# Side-chain recognition between a minibinder and a STAS domain

The target is a STAS domain-containing protein from an Anaerolineae bacterium.

Target sequence: MFKYHWDDEEKTVFRIIIRPPVIMGEVRDNLSPIYDMLDSVTHDVFVLVDVGNFMGLPPGIAGLAKDIMKNKRAHVPMHIIIGEGNSLKIGYNIVKLAAPRLAERMRIVSTDAEANTLIADYRKSHPPR

Starting binder sequence: MTFKEIAEEFLRLIESDDDEKFDKIAKKNPINYIIAFAMTLAAIFGDEEDLEDVLKYFSKLDQ

Co-folded model of the target and the binder:
């Protein structure tokens, strides 16, 4: 299951929901519509990636990663992965050690409340102009 | 193969869209999976500098 929507009327928080089974062809086909939605605004957008109980890297992840590598958006200052699982925690700990600059822009939390706290903290440190 | 060589192979497989081989190598053992996961996170959420940092990290572990 792969779904996406704006969490708020102001279009500042964009939610992507991923649950098994993951059909990677469907995910890749929806990248263009997702980018159109992100491009419809010029202000900063926080992207939430809700993976639930993370079961590991889905088949076909390399092709998805290739497509995303080519399509970064400067007005997305942070991606927040919302999920549970030991493999998710281990992966993030490697990122913190290997690429600390990335670990500041990519966070992993267990709950919406934790995600909202990260967004609020970011907004305090980076008030809008 | 060194940790760096495995990480470089995963990056090459991402760039060439070789999902079948990527998935096969990642499932081979827990070390390959960890490297695959780190490379995937850096590719999806990071930039080229972040990918280079992850490669350097694994290169240091080989020493």
């Amino acid at each position: 299951m792969f779904k996406y929507h704006w969490d708020d009327e102001e279009k500042t928080v964009f939610r992507i929901i991923i649950r098994p089974p993951v059909i990677m062809g469907e995910v890749r086909d929806n990248l263009s519509p997702i980018y159109d939605m992100l491009d419809s605004v010029t202000h900063d957008v926080f992207v939430l990636v809700d993976v639930g109980n993370f079961m590991g890297l889905p088949p076909g992840i390399a092709g998805l990663a290739k497509d995303i590598m080519k399509n970064k958006r400067a007005h997305v200052p942070m991606h927040i992965i919302i999920g549970e699982g030991n493999s998710l925690k281990i992966g993030y700990n490697i990122v913190k050690l290997a690429a600390p600059r990335l670990a500041e822009r990519m966070r992993i939390v267990s709950t919406d409340a934790e995600a909202n706290t990260l967004i609020a903290d970011y907004r305090k440190s980076h008030p809008p102009r | 193969m060194t940790f760096k060589e495995i990480a470089e192979e995963f990056l090459r497989l991402i760039e060439s869209d070789d999902d079948e081989k990527f998935d096969k190598i990642a499932k081979k053992n827990p070390i390959n999976y960890i490297i695959a996961f780190a490379m995937t996170l850096a590719a999806i959420f990071g930039d080229e500098e972040d990918l280079e940092d992850v490669l350097k990290y694994f290169s240091k572990l080989d020493q």

All structures and binding changes described here are computed predictions, not measurements.

## Step 1: E49Q

The prediction is that E49Q leaves binding essentially unchanged, so the starting design remains the current lead. In the binder's fourth helix, E49 lies against target R101 and forms a salt bridge with it. Glutamine, similar in size but uncharged, only grazes that arginine. This ion pair appears dispensable.

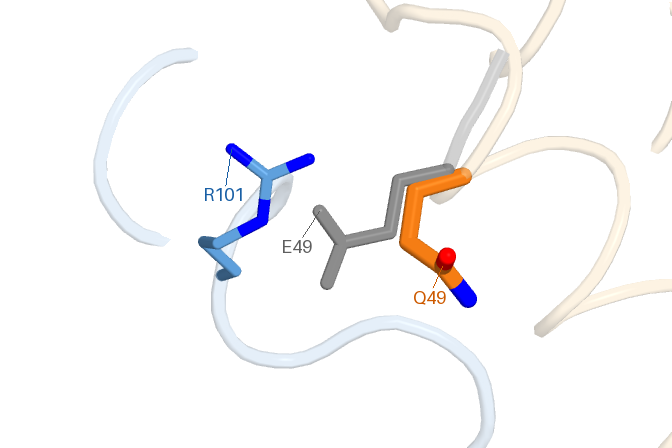
E49Q beside target R101, with the old side chain gray, the new one orange and the target blue. The close-ups each come from a single predicted structure, whose polar contacts are dashed; only those that persist from model to model count as bonds in the text.

## Step 2: F37V, F45V and G46R

With F37V, F45V and G46R, the predicted affinity falls, and the replacements are dropped. In the third helix, F37 rests against target F54, L57, L88 and G91, whereas valine reaches only L57. V45 trades target H79 and I81 for L102 and a backbone hydrogen bond to R105, while R46, in the following loop, adds target M69. Lost aromatic packing is a plausible cause, though no replacement is isolated.

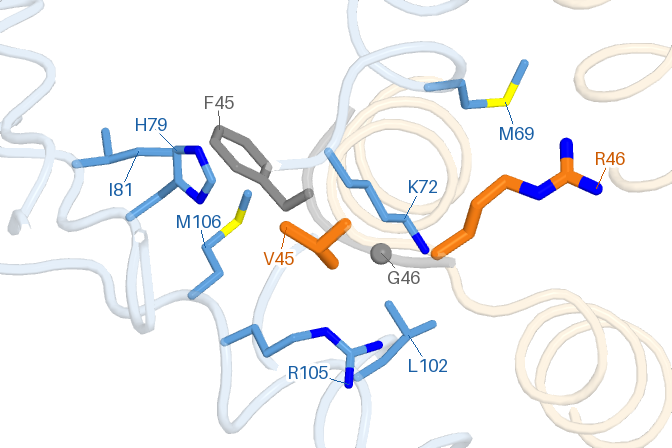
F45V and G46R with target M69, K72, H79, I81, L102, R105 and M106.

## Step 3: F58K

Carrying F58K, the binder forms a modelled interaction far weaker than that of the current lead, which stands. F58, in the fourth helix, merely brushes target I94, yet with lysine no reliable complex emerges. So slight a contact does not explain the loss. The ring may instead support the binder's own hydrophobic core, where a charge would be costly.

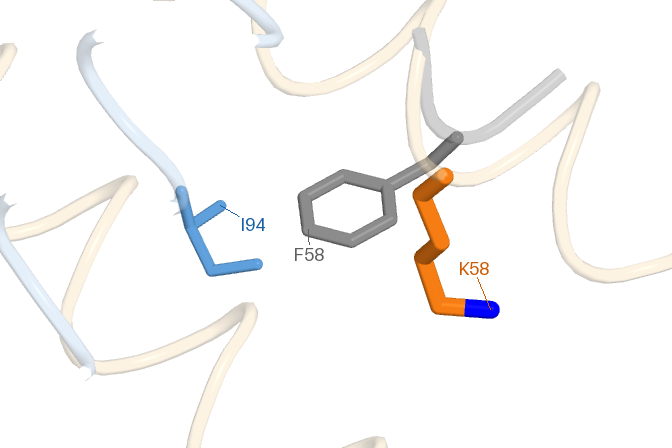
F58K beside target I94.

## Step 4: I44V

I44V is expected to leave binding about the same and is not adopted. Near the end of the third helix, the smaller valine keeps target A65 and the backbone hydrogen bond to K72, while exchanging I68 for I61. Binder I14 loses its contacts, but A38 and F58 settle against target I94. These adjustments may offset one another.

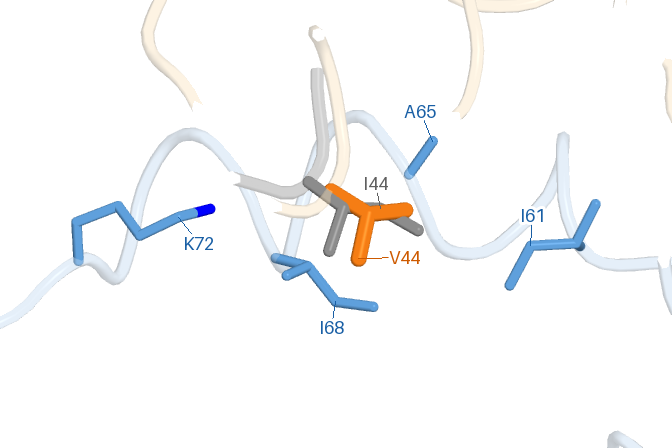
I44V with target I61, A65, I68 and K72.

## Step 5: E15Q, A36W and G46V

With E15Q, A36W and G46V, the computed affinity falls sharply, and the set is discarded. Locally, each adds something. Q15, in the first helix, makes a backbone hydrogen bond to target K66, W36 in the third turns a glancing contact with target L57 into packing, and V46 reaches target A99. Elsewhere, binder D17 loses target R28 and K66, and binder I14 loses A65. The contacts give no clear explanation, although bulky tryptophan or a branched residue in the loop could strain the fold.

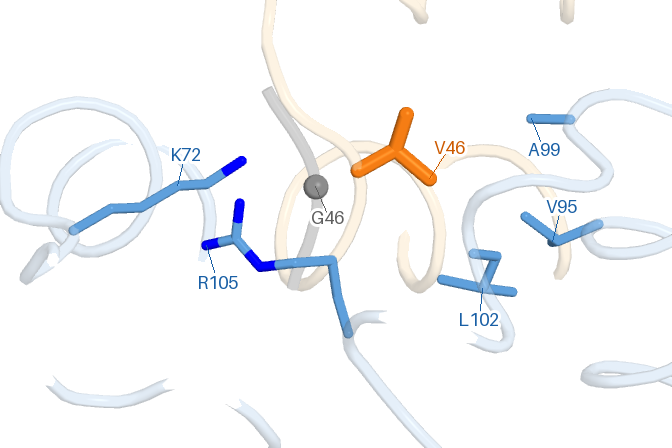
G46V with target K72, V95, A99, L102 and R105.

## Step 6: I34M

Carrying I34M, the binder forms a predicted interaction that roughly matches that of the current lead, and isoleucine stays. Either side chain at this third-helix position leans on target I94. The contact seems to accept a flexible hydrophobic chain as readily as a branched one.

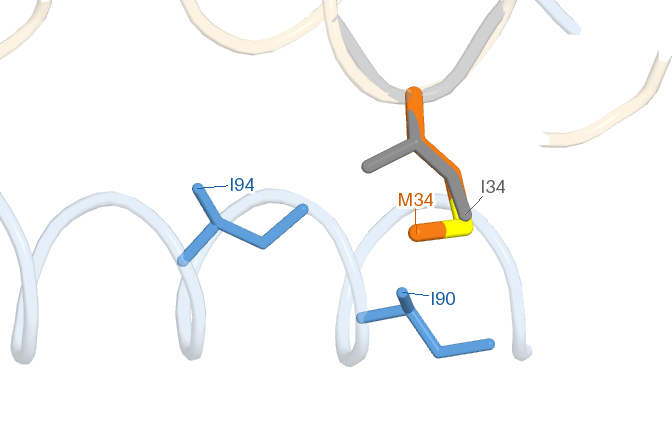
I34M with target I90 and I94.

## Step 7: T40Y, L41V and D50Q

The prediction is that T40Y, L41V and D50Q together weaken binding greatly, so none is kept. In the third helix, Y40 leaves target L57 for A65 and hydrogen-bonds to the backbone of I61, while the shorter V41 no longer reaches target G91. In the fourth, Q50 lies against target A99 and L102 but lacks the aspartate's salt bridges to R101 and R105. Lost charge pairing and a poorer steric fit may both contribute.

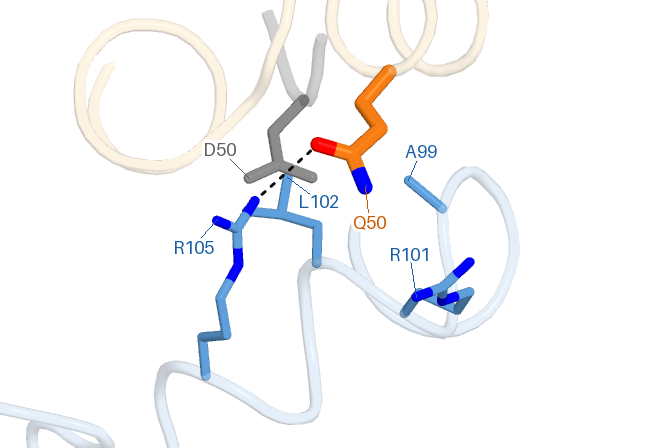
D50Q with target A99, R101, L102 and R105.

## Step 8: F37K, A43G and F45R

With F37K, A43G and F45R, the modelled affinity falls steeply, and the current lead is retained. All lie in the third helix. K37 abandons the phenylalanine's hydrophobic partners for target S87 and the backbone of M55. G43 loses target M69 and K72, and R45 keeps only target M106. Charged groups probably suit these largely nonpolar patches poorly, and glycine may also loosen the helix.

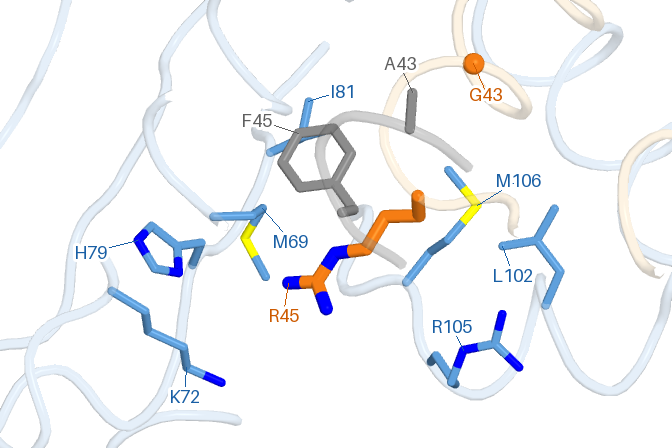
F45R and A43G with target M69, K72, H79, I81, L102, R105 and M106.

## Step 9: V54I

Carrying V54I, the binder is expected to interact about as strongly as the current lead, and the replacement is set aside. The extra carbon extends this fourth-helix residue's contact from target A98 to A99, while binder D19 loses its salt bridge to target R28. The site apparently has room for isoleucine without rewarding it.

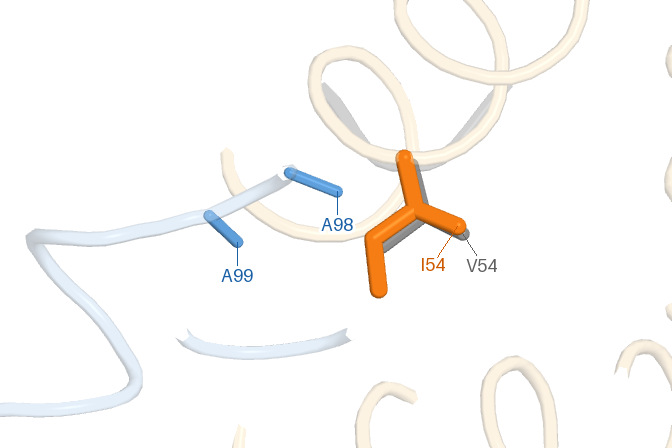
V54I with target A98 and A99.

## Step 10: D50E

D50E is predicted to leave binding much as it is, so aspartate stays. The longer glutamate keeps the salt bridge to target R105, gives up R101, and gains A99 and a hydrogen bond to the backbone of L102. Binder D47 also parts from target R101. An acid able to reach R105 may be sufficient here.

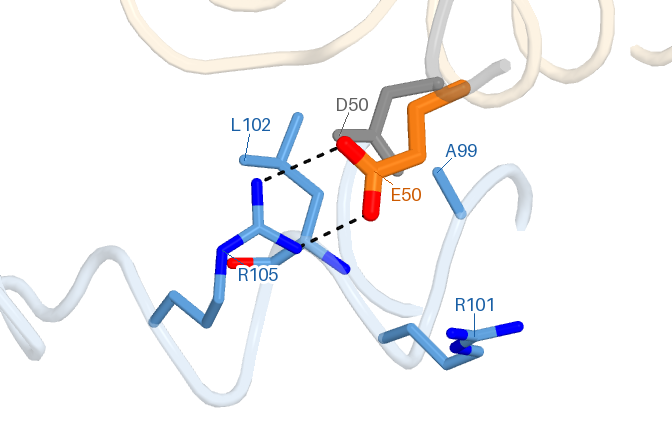
D50E with target A99, R101, L102 and R105.

## Step 11: A43L, G46M and V54I

With A43L, G46M and V54I, the predicted affinity falls a long way, and all are left behind. L43 adds target A65 to the alanine's contacts, and I54 still rests on target A98. M46 reaches target A99 and L102 but forfeits the glycine's backbone hydrogen bond to K72. Since V54I alone is neutral, suspicion falls on the added bulk where the third helix ends and the chain turns.

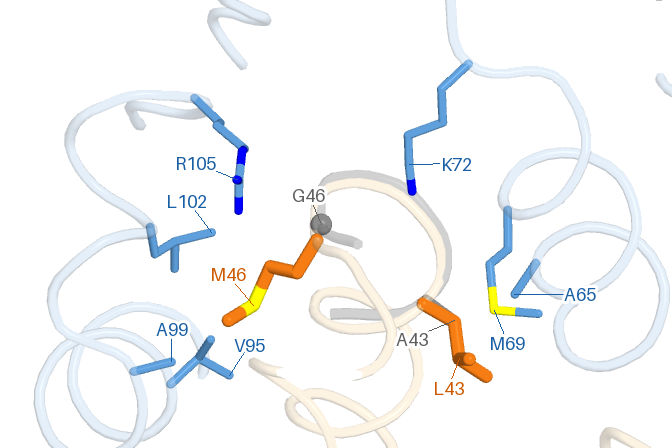
G46M and A43L with target A65, M69, K72, V95, A99, L102 and R105.

## Step 12: D19V, F45Q and D50A

Carrying D19V, F45Q and D50A, the binder forms a far weaker modelled interaction than the current lead, which is kept. In the second helix, D19 pairs with target R28 and hydrogen-bonds to the backbone of A62 and G63. Valine can do neither and meets target P59 instead. Q45 and A50 contact only target L102, and the binder sits differently on the target. Weakening several separate anchors at once probably accounts for the movement.

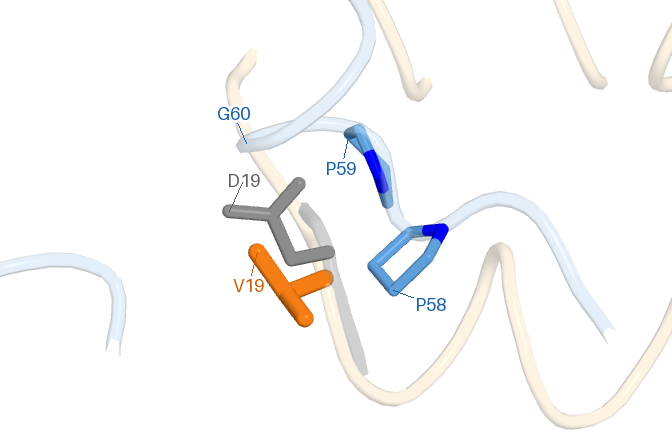
D19V with target P58, P59 and G60, the old binder superimposed on the new pose.

## Step 13: D23E, Y33W and D53N

The prediction is that D23E, Y33W and D53N leave binding broadly unchanged, and they are not taken forward. E23, in the second helix, loses the hydrogen bond to the backbone of target G60. W33, in the third, gives up the tyrosine's packing and hydrogen bond at target L57 for contact with F54 and S87. N53, in the fourth, still meets target A99. The lost bonds may be minor, or offset by the larger ring.

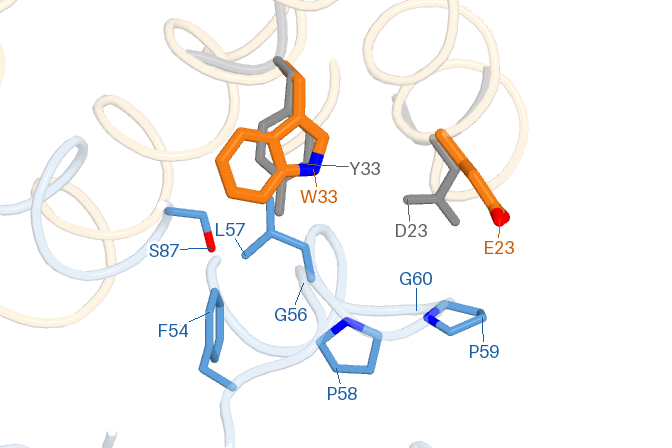
Y33W and D23E with target F54, G56, L57, P58, P59, G60 and S87.

## Step 14: L13K, F45L and L51E

With L13K, F45L and L51E, the computed affinity falls heavily, and the set is rejected. L45 retains target H79 and M106 but misses I81, and neighbouring binder I44 loses its backbone hydrogen bond to target K72. Positions 13 and 51, in the first and fourth helices, only skim target A62 and M69, respectively, before and after. Charging these leucine sites may disturb the binder's core, so the loss cannot be assigned to F45L.

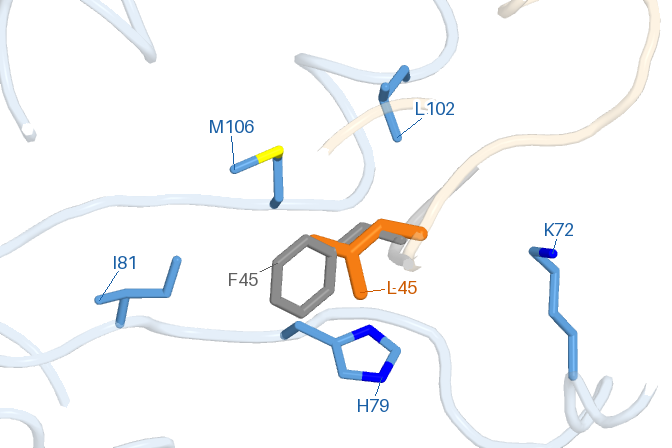
F45L with target K72, H79, I81, L102 and M106.

## Step 15: F22Y

Carrying F22Y, the binder forms a predicted interaction on a par with that of the current lead, and phenylalanine stays. Both rings sit against target I61 and A62 from the second helix. The added hydroxyl finds no hydrogen-bond partner on the target, suggesting that the ring itself does the work.

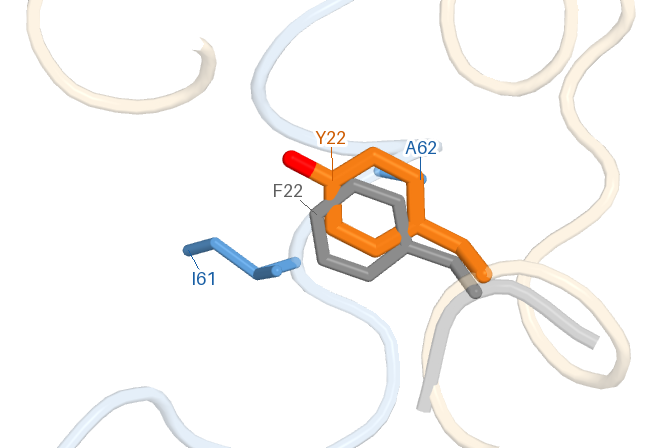
F22Y with target I61 and A62.

## Step 16: E15R, I34L and E48G

E15R, I34L and E48G are together expected to strengthen binding, and this variant becomes the current lead. R15 lies only loosely near target K66 and M69, L34 keeps the hydrophobic contact with target I94, and position 48, in the fourth helix, has no persistent partner in either form. Binder D19 loses its salt bridge to target R28. These contacts do not explain the gain. A subtle change in the binder's shape or charge is possible, but no single replacement can be credited.

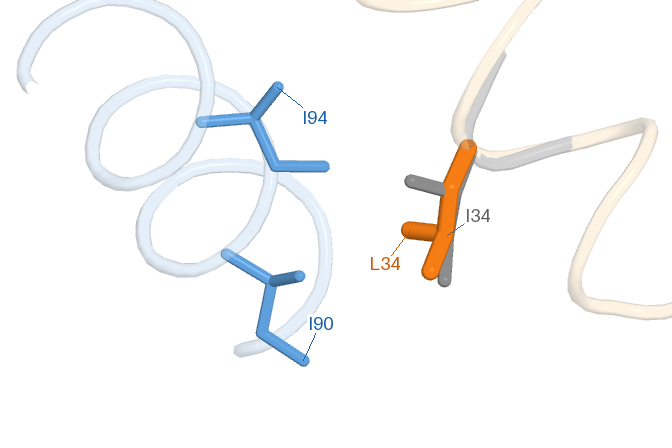
I34L with target I90 and I94.

## Step 17: I14E, A42F and D50T

With I14E, A42F and D50T, the predicted affinity falls far below that of the new lead, which stands. No dependable binding arrangement emerges, so only the former contacts offer clues. Glutamate puts a charge where first-helix I14 meets target A62, A65 and K66. Phenylalanine may crowd the third-helix site where A42 grazes target L102, and threonine cannot reproduce the charge pairing of D50. Any of these could contribute.

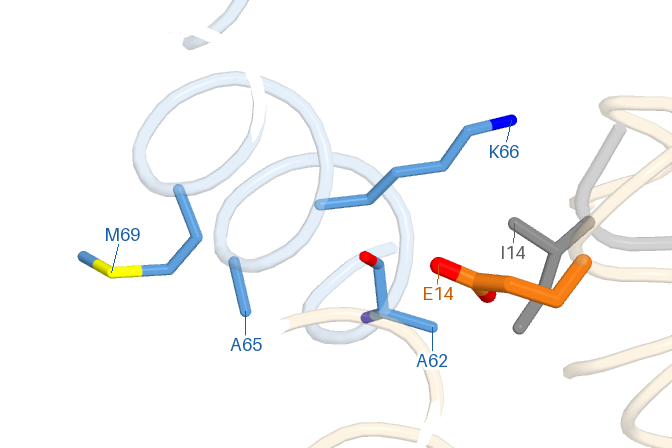
I14E with target A62, A65, K66 and M69.

## Step 18: D17G

Carrying D17G, the binder forms a modelled interaction stronger than that of the current lead, and the replacement is adopted. In the loop between the first two helices, D17 pairs with target R28 and lies against K66. Glycine surrenders the salt bridge and sits only lightly near target A62, G63 and K66, while binder I14 also lets go of K66. The gain belongs to this replacement, yet no new bond accounts for it. Glycine may let the loop turn more comfortably against the target.

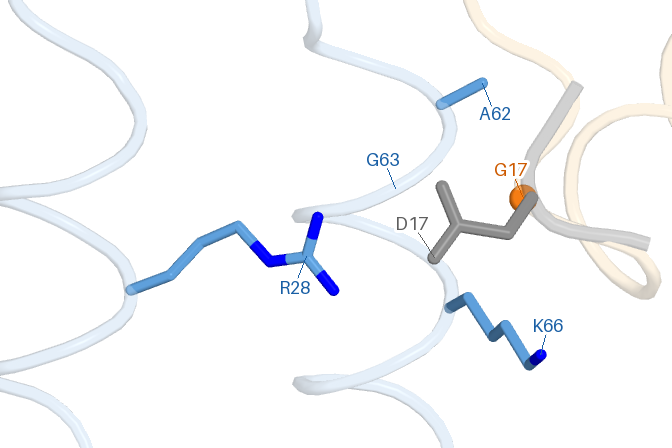
D17G with target R28, A62, G63 and K66.

## The resulting design

The best design overall carries E15R, D17G, I34L and E48G. Its interface is modelled with confidence, and its predicted binding is far stronger than that of the starting design.

Final binder sequence: MTFKEIAEEFLRLIRSGDDEKFDKIAKKNPINYLIAFAMTLAAIFGDGEDLEDVLKYFSKLDQ

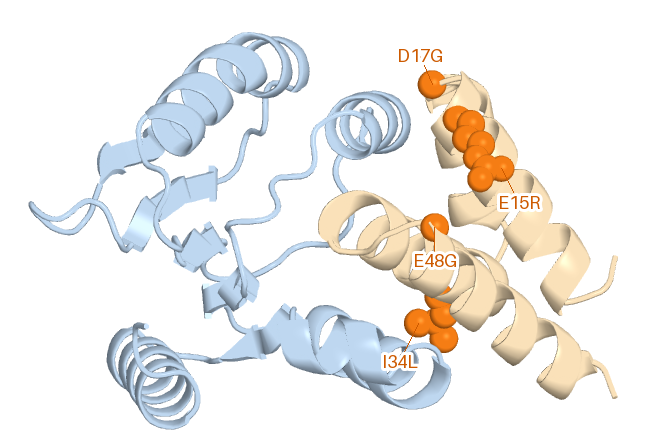
The whole final complex, with the target pale blue, the binder pale orange and side chains that differ from the start as orange spheres.

## What the target asks of a binder

The predictions favor a hydrophobic face centred on the binder's third helix. F37 covers target F54, L57, L88 and G91, L41 meets G91, V95 and M106, and F45 reaches H79, I81 and M106. Every variant altering these binder residues fares worse, although always alongside other replacements. Around them, binder I14 and F22 lie against the target helix bearing A62, and Y57 rests on target L97 and A98. Binder position 22 accepts phenylalanine or tyrosine, while 34, 44 and 54 tolerate similar hydrophobic side chains.

Among polar contacts, the predictions favor keeping an acid at binder position 50, facing target R105, and D19 against the backbone of target A62 and G63. Salt bridges to target R28, and that from binder E49 to target R101, appear expendable. Glycine is preferred to aspartate at binder position 17, and R15, L34 and G48 are supported as a set.

The clearest thing to avoid is lysine in place of binder F58. Combined replacements also argue against charges at binder positions 13, 14, 37, 45 and 51, and against added bulk at A36, T40, A42, A43 and G46, where the predictions favor keeping the original small residues.